# Fitting a nanobody to a helical face of lumazine synthase

How does a protein grip a surface that is greasy in the middle and charged around the edges? It has to cover the nonpolar part closely while offering nearby polar groups something in exchange for the water they lose. A largely helical site on bacterial 6,7-dimethyl-8-ribityllumazine synthase, an enzyme of riboflavin biosynthesis, poses this problem.

The target sequence is: MILIVAAQFDKSGNDVIEGLIASAIIVLESHKMSYKLVRVPGAVEIPIAVQRCVYADPKIDAVIALGCVIKGESDHYELVTQSVTQGLTALALKLDLPVVQGVLACHNAGQATDRISLGDEFAQTALALLETLPPRTR

The starting nanobody is: QVQLQESGGGLVQAGGSLRLSCAASGTISMQLYVGWYRQAPGKERELVAGITEENRIIYADSVKSRFTISRDNAKNTVYLQMNSLKPEDTAVYYCAAVDPKKNLTLYWGQGTQVTVSS

In silico complex, binder last:
């Protein structure tokens, strides 16, 4: 089973995140892969949600993290993208479990819009890792 | 309950055009994420074009500038206009719709065959 953890932004990128979810689900369903969706308020909350869900459900074999962070006038963009990337990398190794990092880091809304279909590629990556890597020893 | 129906497939010569339609039965609005996918014999199903709830449009590189996706809310239908067709476009074409903000219900059509002869 694949866990999808998706951040929700009401102010910007909302349509992008929903498109990432939709395009990923379509791929997983077409490969008859079971999945579960968990929503969190922001990208910063993704790592803790991944940890809690994986601890609670031993059927989770891989994670897809979905989000969209658009650069503003502040340094909040760099802080959020670094925090999420580092947290997810650490969790993947700690949990011995593939975590596909589908949190888009964009300079503007146009870049985010152009990348909505990447949810397809993120789902394909998760499926490929499950096929290629040896079974988890746990 | 809700089913998607594709129509407009068929046999066409290279350079020709077809228009595919995807309509929902029942009361479900097509104001959703809608994607056109295709599967050629022996190949994986691939995204061709997508349209979001807010009408943001995405194309696969292989069909960019040749295909056009659109939505007509009055007819509750999503279209794929396919121009300058090539033999490589030969596939079964499927539409899929997802409401990611609600129950994440995924709807698939049964597929329509598109065959492009040289």
């Amino acid at each position: 089973m694949i866990l999808i953890v998706a951040a929700q932004f009401d102010k910007s990128g909302n349509d992008v995140i929903e498109g990432l979810i939709a395009s990923a689900i379509i791929v997983l369903e077409s490969h008859k892969m079971s999945y579960k969706l968990v929503r969190v308020p922001g990208a910063v909350e993704i790592p803790i949600a991944v940890q809690r869900c994986v601890y609670a459900d031993p059927k989770i074999d891989a994670v897809i993290a979905l989000g969209c962070v658009i650069k503003g006038e502040s340094d909040h963009y760099e802080l959020v993208t670094q925090s999420v990337t580092q947290g997810l990398t650490a969790l993947a190794l700690k949990l011995d479990l593939p975590v596909v990092q589908g949190v888009l880091a964009c300079h503007n809304a146009g870049q985010a819009t152009d990348r909505i279909s990447l949810g397809d590629e993120f789902a394909q990556t998760a499926l490929a890792l499950l096929e290629t890597l040896p079974p988890r020893t746990r | 309950q809700v089913q998607l129906q594709e129509s407009g497939g068929g046999l066409v010569q290279a350079g020709g055009s077809l228009r595919l339609s995807c309509a929902a039965s029942g009361t479900i609005s097509m104001q959703l994420y809608v994607g056109w996918y295709r599967q050629a014999p022996g190949k994986e199903r691939e995204l061709v074009a997508g349209i979001t709830e807010e009408n943001r449009i995405i194309y696969a590189d292989s069909v960019k500038s040749r295909f056009t996706i659109s939505r007509d809310n009055a007819k509750n239908t999503v279209y794929l206009q396919m121009n300058s067709l090539k033999p490589e476009d030969t596939a079964v074409y499927y539409c899929a719709a997802v409401d990611p903000k609600k129950n994440l219900t995924l709807y698939w059509g049964q597929g329509t065959q598109v065959t492009v002869s040289s």

Every structure and binding effect here comes from computation, and none is measured. Residues are numbered sequentially along each chain, without an antibody numbering scheme. All substitutions are in the binder, and each mutant is made from the best design so far and compared with it.

## 1. R56->Y

What happens when an arginine in CDR2 becomes tyrosine? Predicted binding is weaker. R56 forms a salt bridge with target D15, hydrogen bonds to target T113 and lies against target I116. A neutral ring cannot keep the salt bridge, but the mutant has no reliable modelled pose, so the cause is uncertain.

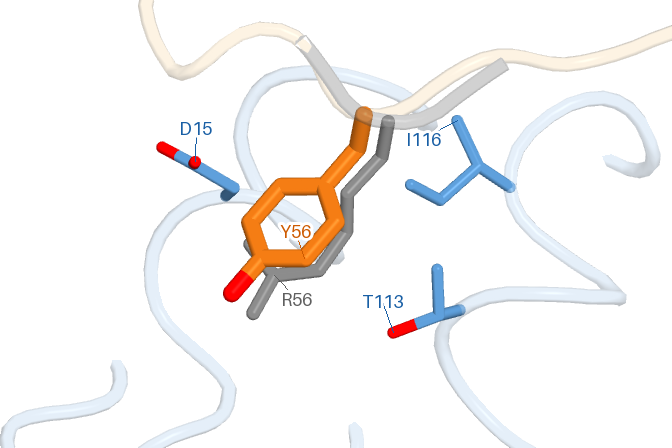
R56->Y, with the old side chain in gray, the new one in orange and target D15, T113 and I116 in blue. The close-ups each come from a single predicted structure, whose polar contacts are dashed; the description keeps to bonds found in a majority of the models.

## 2. T52->N

Can asparagine stand in for threonine in the same loop? The mutant ranks lower. T52 hydrogen bonds to target D15 and touches target I116. The new complex cannot be placed with confidence, though threonine's hydroxyl and methyl plausibly suit these unlike neighbors better than an amide does.

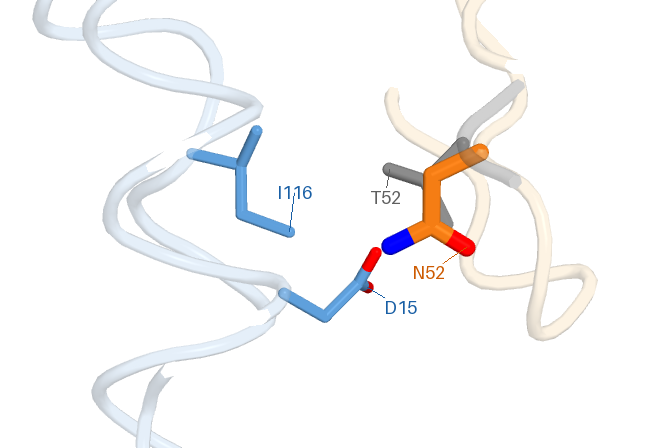
T52->N, laid onto the earlier pose beside target D15 and I116.

## 3. R56->Q

How does glutamine, flexible and polar, fare at position 56? It is predicted to impair binding. An amide could in principle replace some of arginine's bonding to target D15 and T113, but no dependable pose emerges to show whether it does.

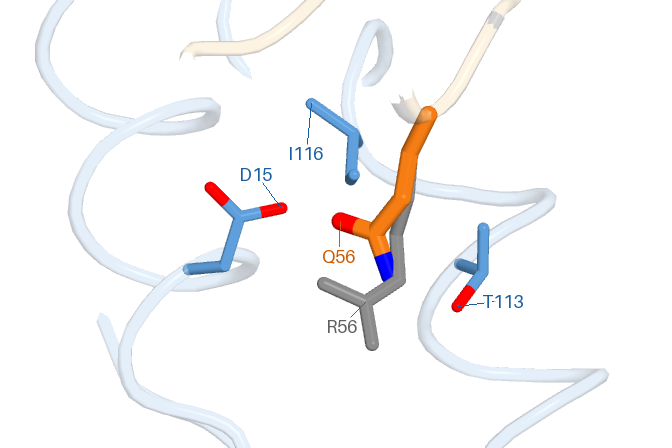
R56->Q, overlaid on the earlier pose with target D15, T113 and I116.

## 4. Y33->H + P100->R

Suppose CDR1 takes a histidine and CDR3 an arginine: what follows? The pair is expected to reduce affinity. Y33 covers target G19, A22 and I26, while P100 touches target E18 and I21 and makes a backbone hydrogen bond to target R39. With the mutant's placement unresolved, neither substitution can be singled out.

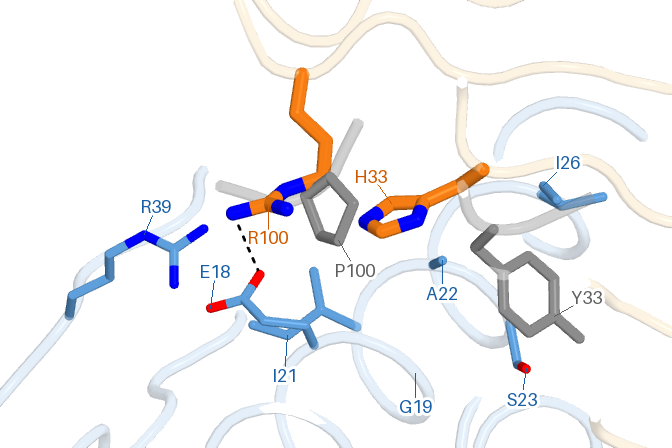
Y33->H + P100->R among target E18, G19, I21, A22, I26 and R39.

## 5. V98->R

What about arginine in place of a CDR3 valine? This ranks worse, so the starting design remains the best so far. V98 rests on target A22 and I26. The mutant gives no trustworthy pose, but a long, charged side chain probably fits poorly on that nonpolar patch.

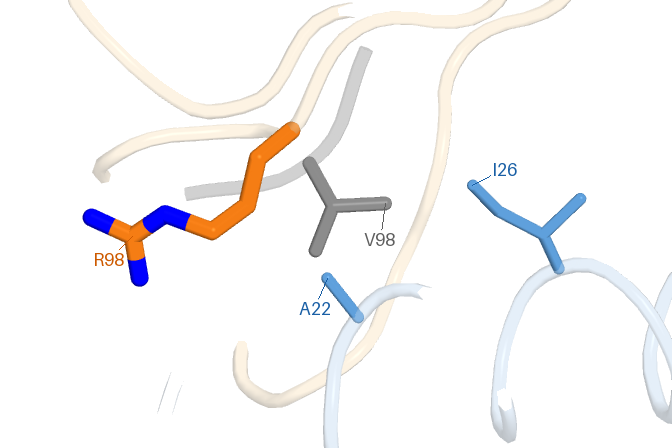
V98->R, superimposed on the earlier pose near target A22 and I26.

## 6. I57->A + L106->V

What comes of trimming an aliphatic side chain in both CDR2 and CDR3? Predicted binding is far stronger, and both substitutions are carried forward. Position 57 has no steady target contact before or after. L106 touches target I26 and E29, and valine keeps those contacts while adding target I25. The shorter side chain may seat better against the helix, or alanine may help CDR2 settle indirectly. Because they change together, their contributions cannot be separated.

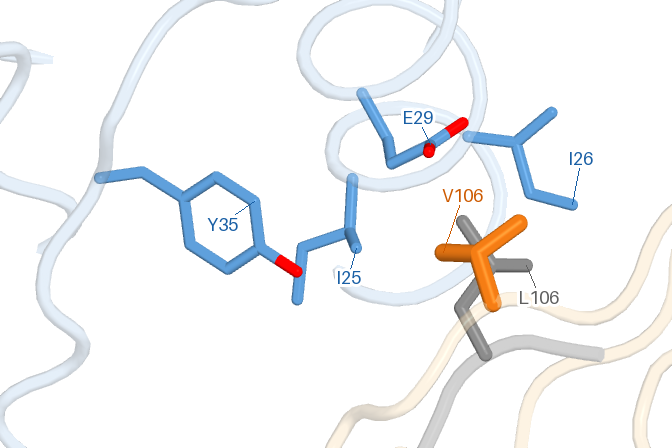
L106->V with target I25, I26, E29 and Y35.

## 7. P100->L

Does it matter if the CDR3 proline becomes leucine? The ranking is essentially unchanged, and proline stays. Both residues contact target E18, I21 and A22 and make the backbone hydrogen bond to target R39, although binder K101 loses contact with target E18 in the mutant. The proline ring itself appears dispensable.

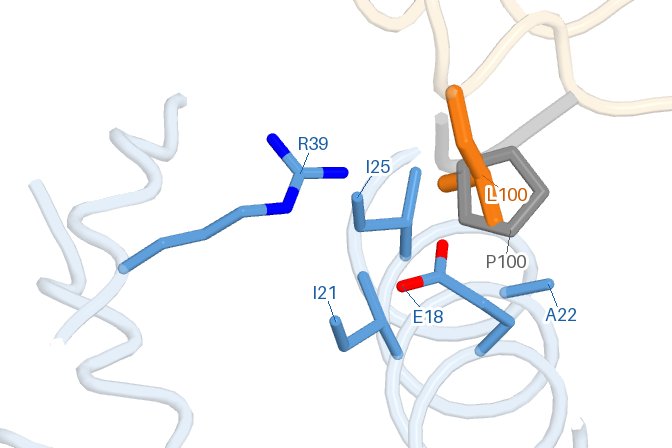
P100->L with target E18, I21, A22, I25 and R39.

## 8. E53->Y

What if a CDR2 glutamate gives way to tyrosine? The substitution is predicted to impair binding. E53 only grazes target D15. Tyrosine lies against that aspartate, but binder R56 loses its close packing there. The ring may therefore gain its contact at a neighbor's expense.

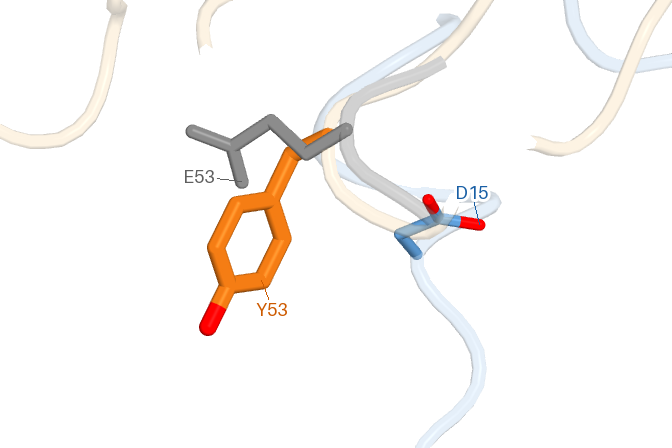
E53->Y beside target D15.

## 9. A96->T

How does threonine compare with alanine at the base of CDR3? It ranks lower. Either residue touches target I26, and in the mutant binder R56 even gains a hydrogen bond to the backbone of target S12. The contacts do not explain this result.

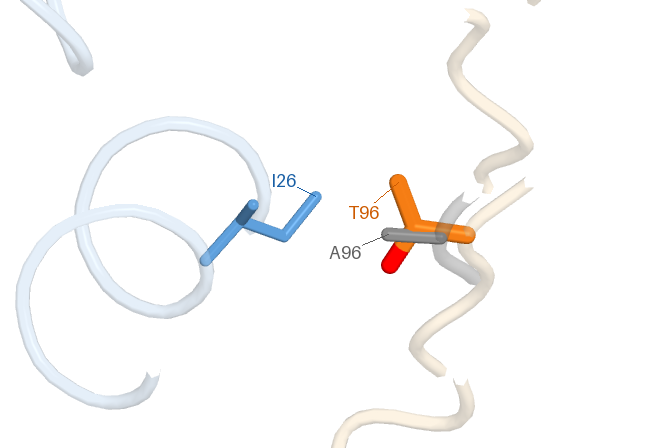
A96->T beside target I26.

## 10. I58->D

What does swapping a nonpolar CDR2 residue for an acid do? It is expected to enhance affinity, and D58 joins the best design so far. Isoleucine simply leans on target I116 and S117. Aspartate keeps these contacts, reaches target D114, and hydrogen bonds to the backbone of target I116 and S117 and to the serine side chain.

Elsewhere, binder Y33 gains a hydrogen bond to target S117 and contact with target S23, while binder P100 loses its hold on target E18, I21 and R39. The likely lesson is that this target loop offers hydrogen bond donors that a carboxylate can use and a hydrocarbon cannot.

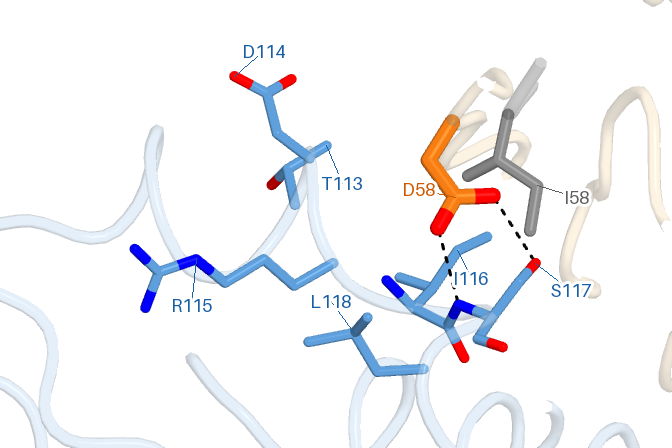
I58->D with target residues T113 through L118.

## 11. Y33->I + E54->W

How does isoleucine in CDR1 fare alongside tryptophan in CDR2? The mutant ranks far worse. I33 touches target E18 and A22, giving up tyrosine's contacts with target G19, S23 and I26 and its bond to target S117. W54 removes a negative charge near target D15 but loses the backbone hydrogen bond to it. Either substitution could be responsible, and new contacts between binder L104 and target Y35 do not compensate.

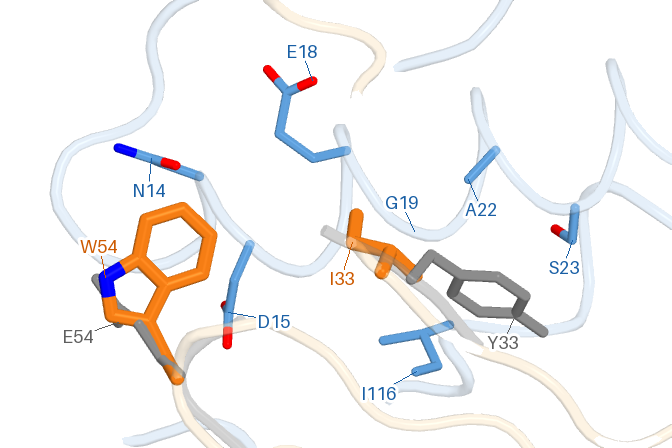
Y33->I + E54->W with target D15, E18, G19, A22 and S23.

## 12. Y33->L

And if position 33 alone changes, to leucine? Predicted binding is much weaker. Leucine still covers target G19 and A22 but misses target S23, I26 and S117. Binder T52 and E54 also lose their hydrogen bonds to target D15, although CDR3 recovers contacts with target E18 and R39. Nonpolar bulk alone seems a poor substitute for tyrosine's reach and hydroxyl.

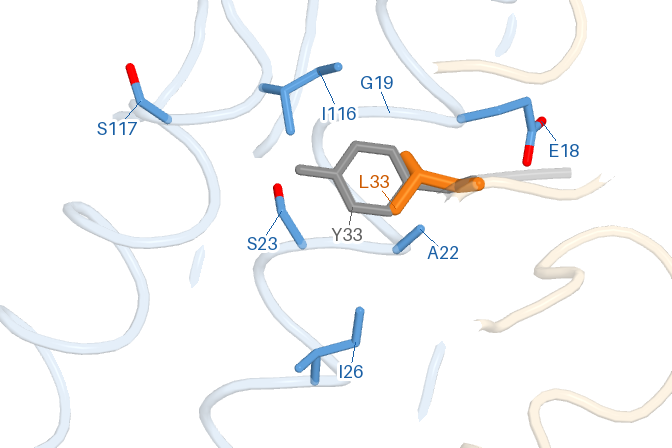
Y33->L with target G19, A22, S23, I26 and S117.

## 13. R56->N

What should we expect from asparagine at CDR2 position 56? It is predicted to improve binding and is carried forward. Arginine's salt bridge with target D15 becomes a neutral hydrogen bond, and contact with target T113 remains. Position 56 no longer touches target I116, which binder Y33 now reaches, and binder P100 gains contact with target I21 and A22.

Why does this differ from tyrosine and glutamine? A shorter side chain may place its donor better, but those mutants also lack the later substitutions, including nearby D58. In this setting, at least, the positive charge is unnecessary.

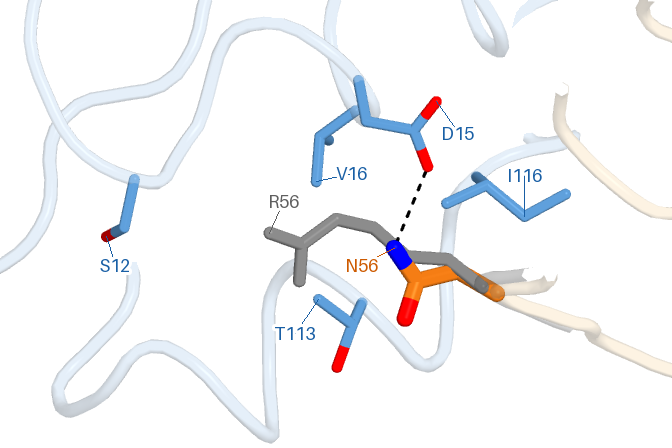
R56->N with target S12, D15, T113 and I116.

## 14. Y33->Q

Can glutamine serve in place of the CDR1 tyrosine? It is expected to reduce affinity sharply. Y33 now spans target G19, A22, S23, I26 and I116 while bonding to target S117. The mutant's pose is uncertain, but a flexible amide presumably cannot match the ring's broad surface.

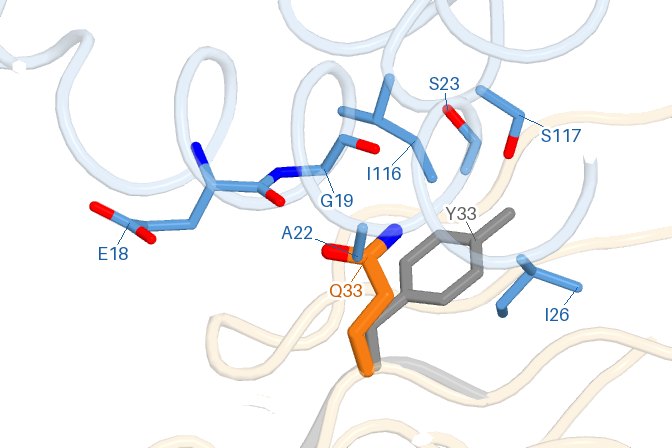
Y33->Q, laid onto the earlier pose with target G19, A22, S23, I26, I116 and S117.

## 15. Y33->N

Does a shorter amide behave differently there? This too ranks far lower. No convincing complex emerges, and asparagine is probably too small to connect the target's helix with its S117 loop as tyrosine does.

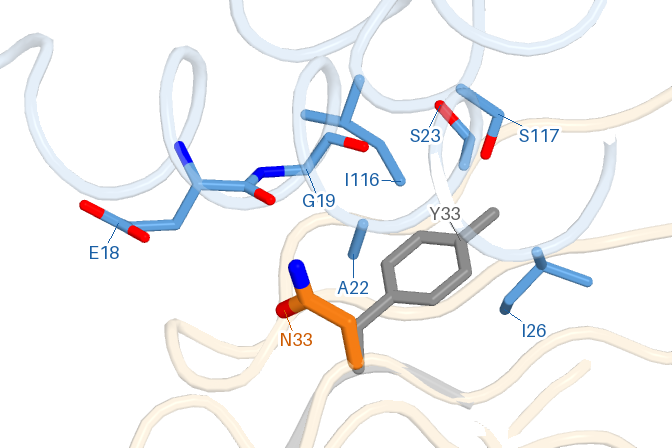
Y33->N, overlaid on the earlier pose with target G19, A22, S23, I26, I116 and S117.

## 16. Y33->R + K101->R

What do arginines in both CDR1 and CDR3 bring? Predicted binding is far weaker. The mutant replaces both the bridging tyrosine and a lysine that touches target E18, and it cannot be positioned reliably. The other results at position 33 make that change the likelier cause, but K101->R is never examined alone.

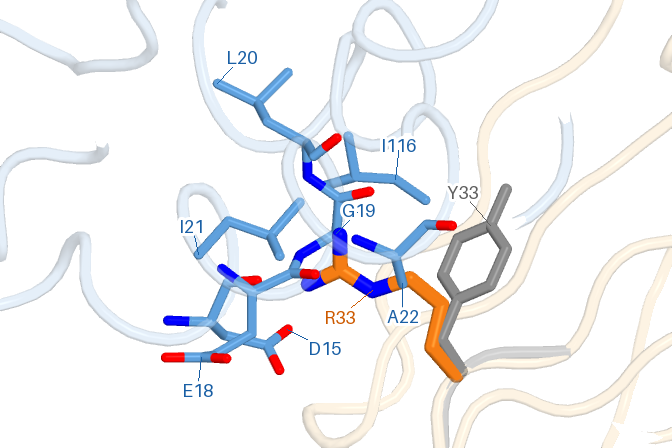
Y33->R, superimposed on the earlier pose near target D15, E18, G19, A22 and I116.

## 17. V106->Y

How does an aromatic ring do at CDR3 position 106? It is predicted to impair binding severely. V106 sits against target I26 and E29. Tyrosine may be too bulky there, although without a credible pose crowding remains an inference.

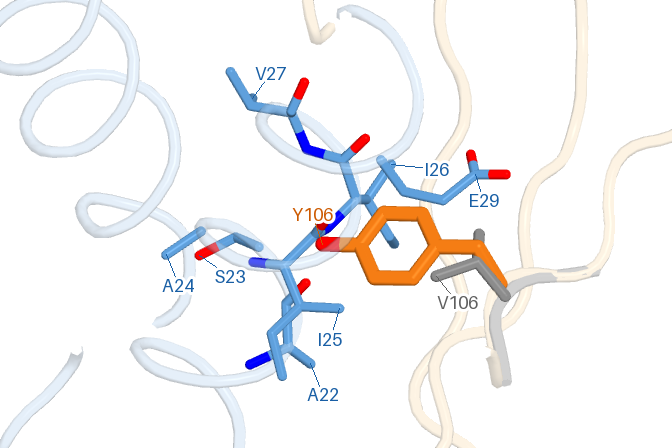
V106->Y, laid onto the earlier pose near target I25, I26 and E29.

## 18. E53->N

What happens when CDR2 position 53 trades its acid for a small amide? Predicted binding is about the same, and glutamate is kept. Both side chains merely brush target D15. Added contacts elsewhere, such as binder L104 with target I25, bring no clear benefit.

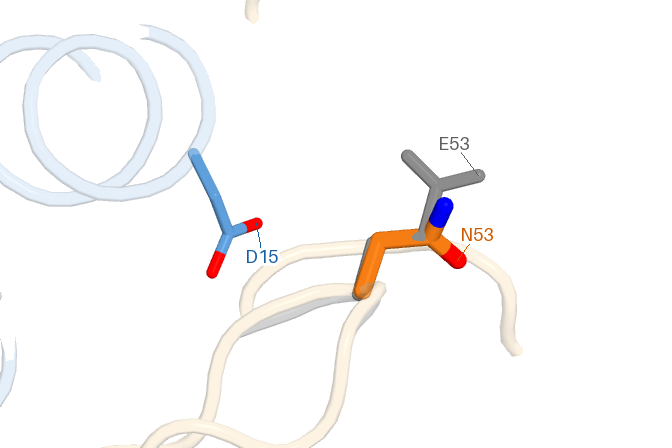
E53->N beside target D15.

## What the target asks of a binder

The best design overall carries I57->A + L106->V, I58->D and R56->N. It ranks far better than the start, and its interface is modelled with confidence.

Its sequence is: QVQLQESGGGLVQAGGSLRLSCAASGTISMQLYVGWYRQAPGKERELVAGITEENNADYADSVKSRFTISRDNAKNTVYLQMNSLKPEDTAVYYCAAVDPKKNLTVYWGQGTQVTVSS

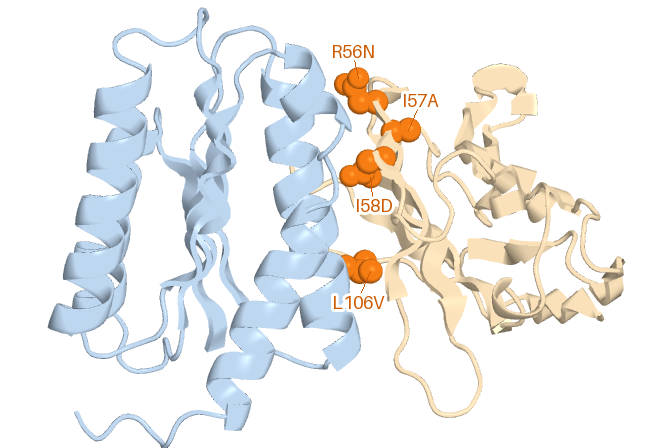
The whole final complex, with the target in pale blue, the binder in pale orange and side chains that differ from the start as orange spheres.

The predictions most clearly favor tyrosine at binder position 33, with its ring along the target helix and its hydroxyl at target S117. Around target A22 and I26, they favor the compact nonpolar set of binder A96, V98 and V106, flanked by framework Y37 and W108. The gain with V106 is seen only together with A57.

At the polar edge, the predictions favor short hydrogen bonding side chains: binder D58 for the target loop at I116 and S117, and binder T52 and N56 for target D15. Leucine at binder position 100 and asparagine at 53 are tolerated without gain.

They argue against replacing binder Y33, putting threonine at 96, arginine at 98 or tyrosine at 106, and bringing tyrosine to 53 or 56 beside target D15.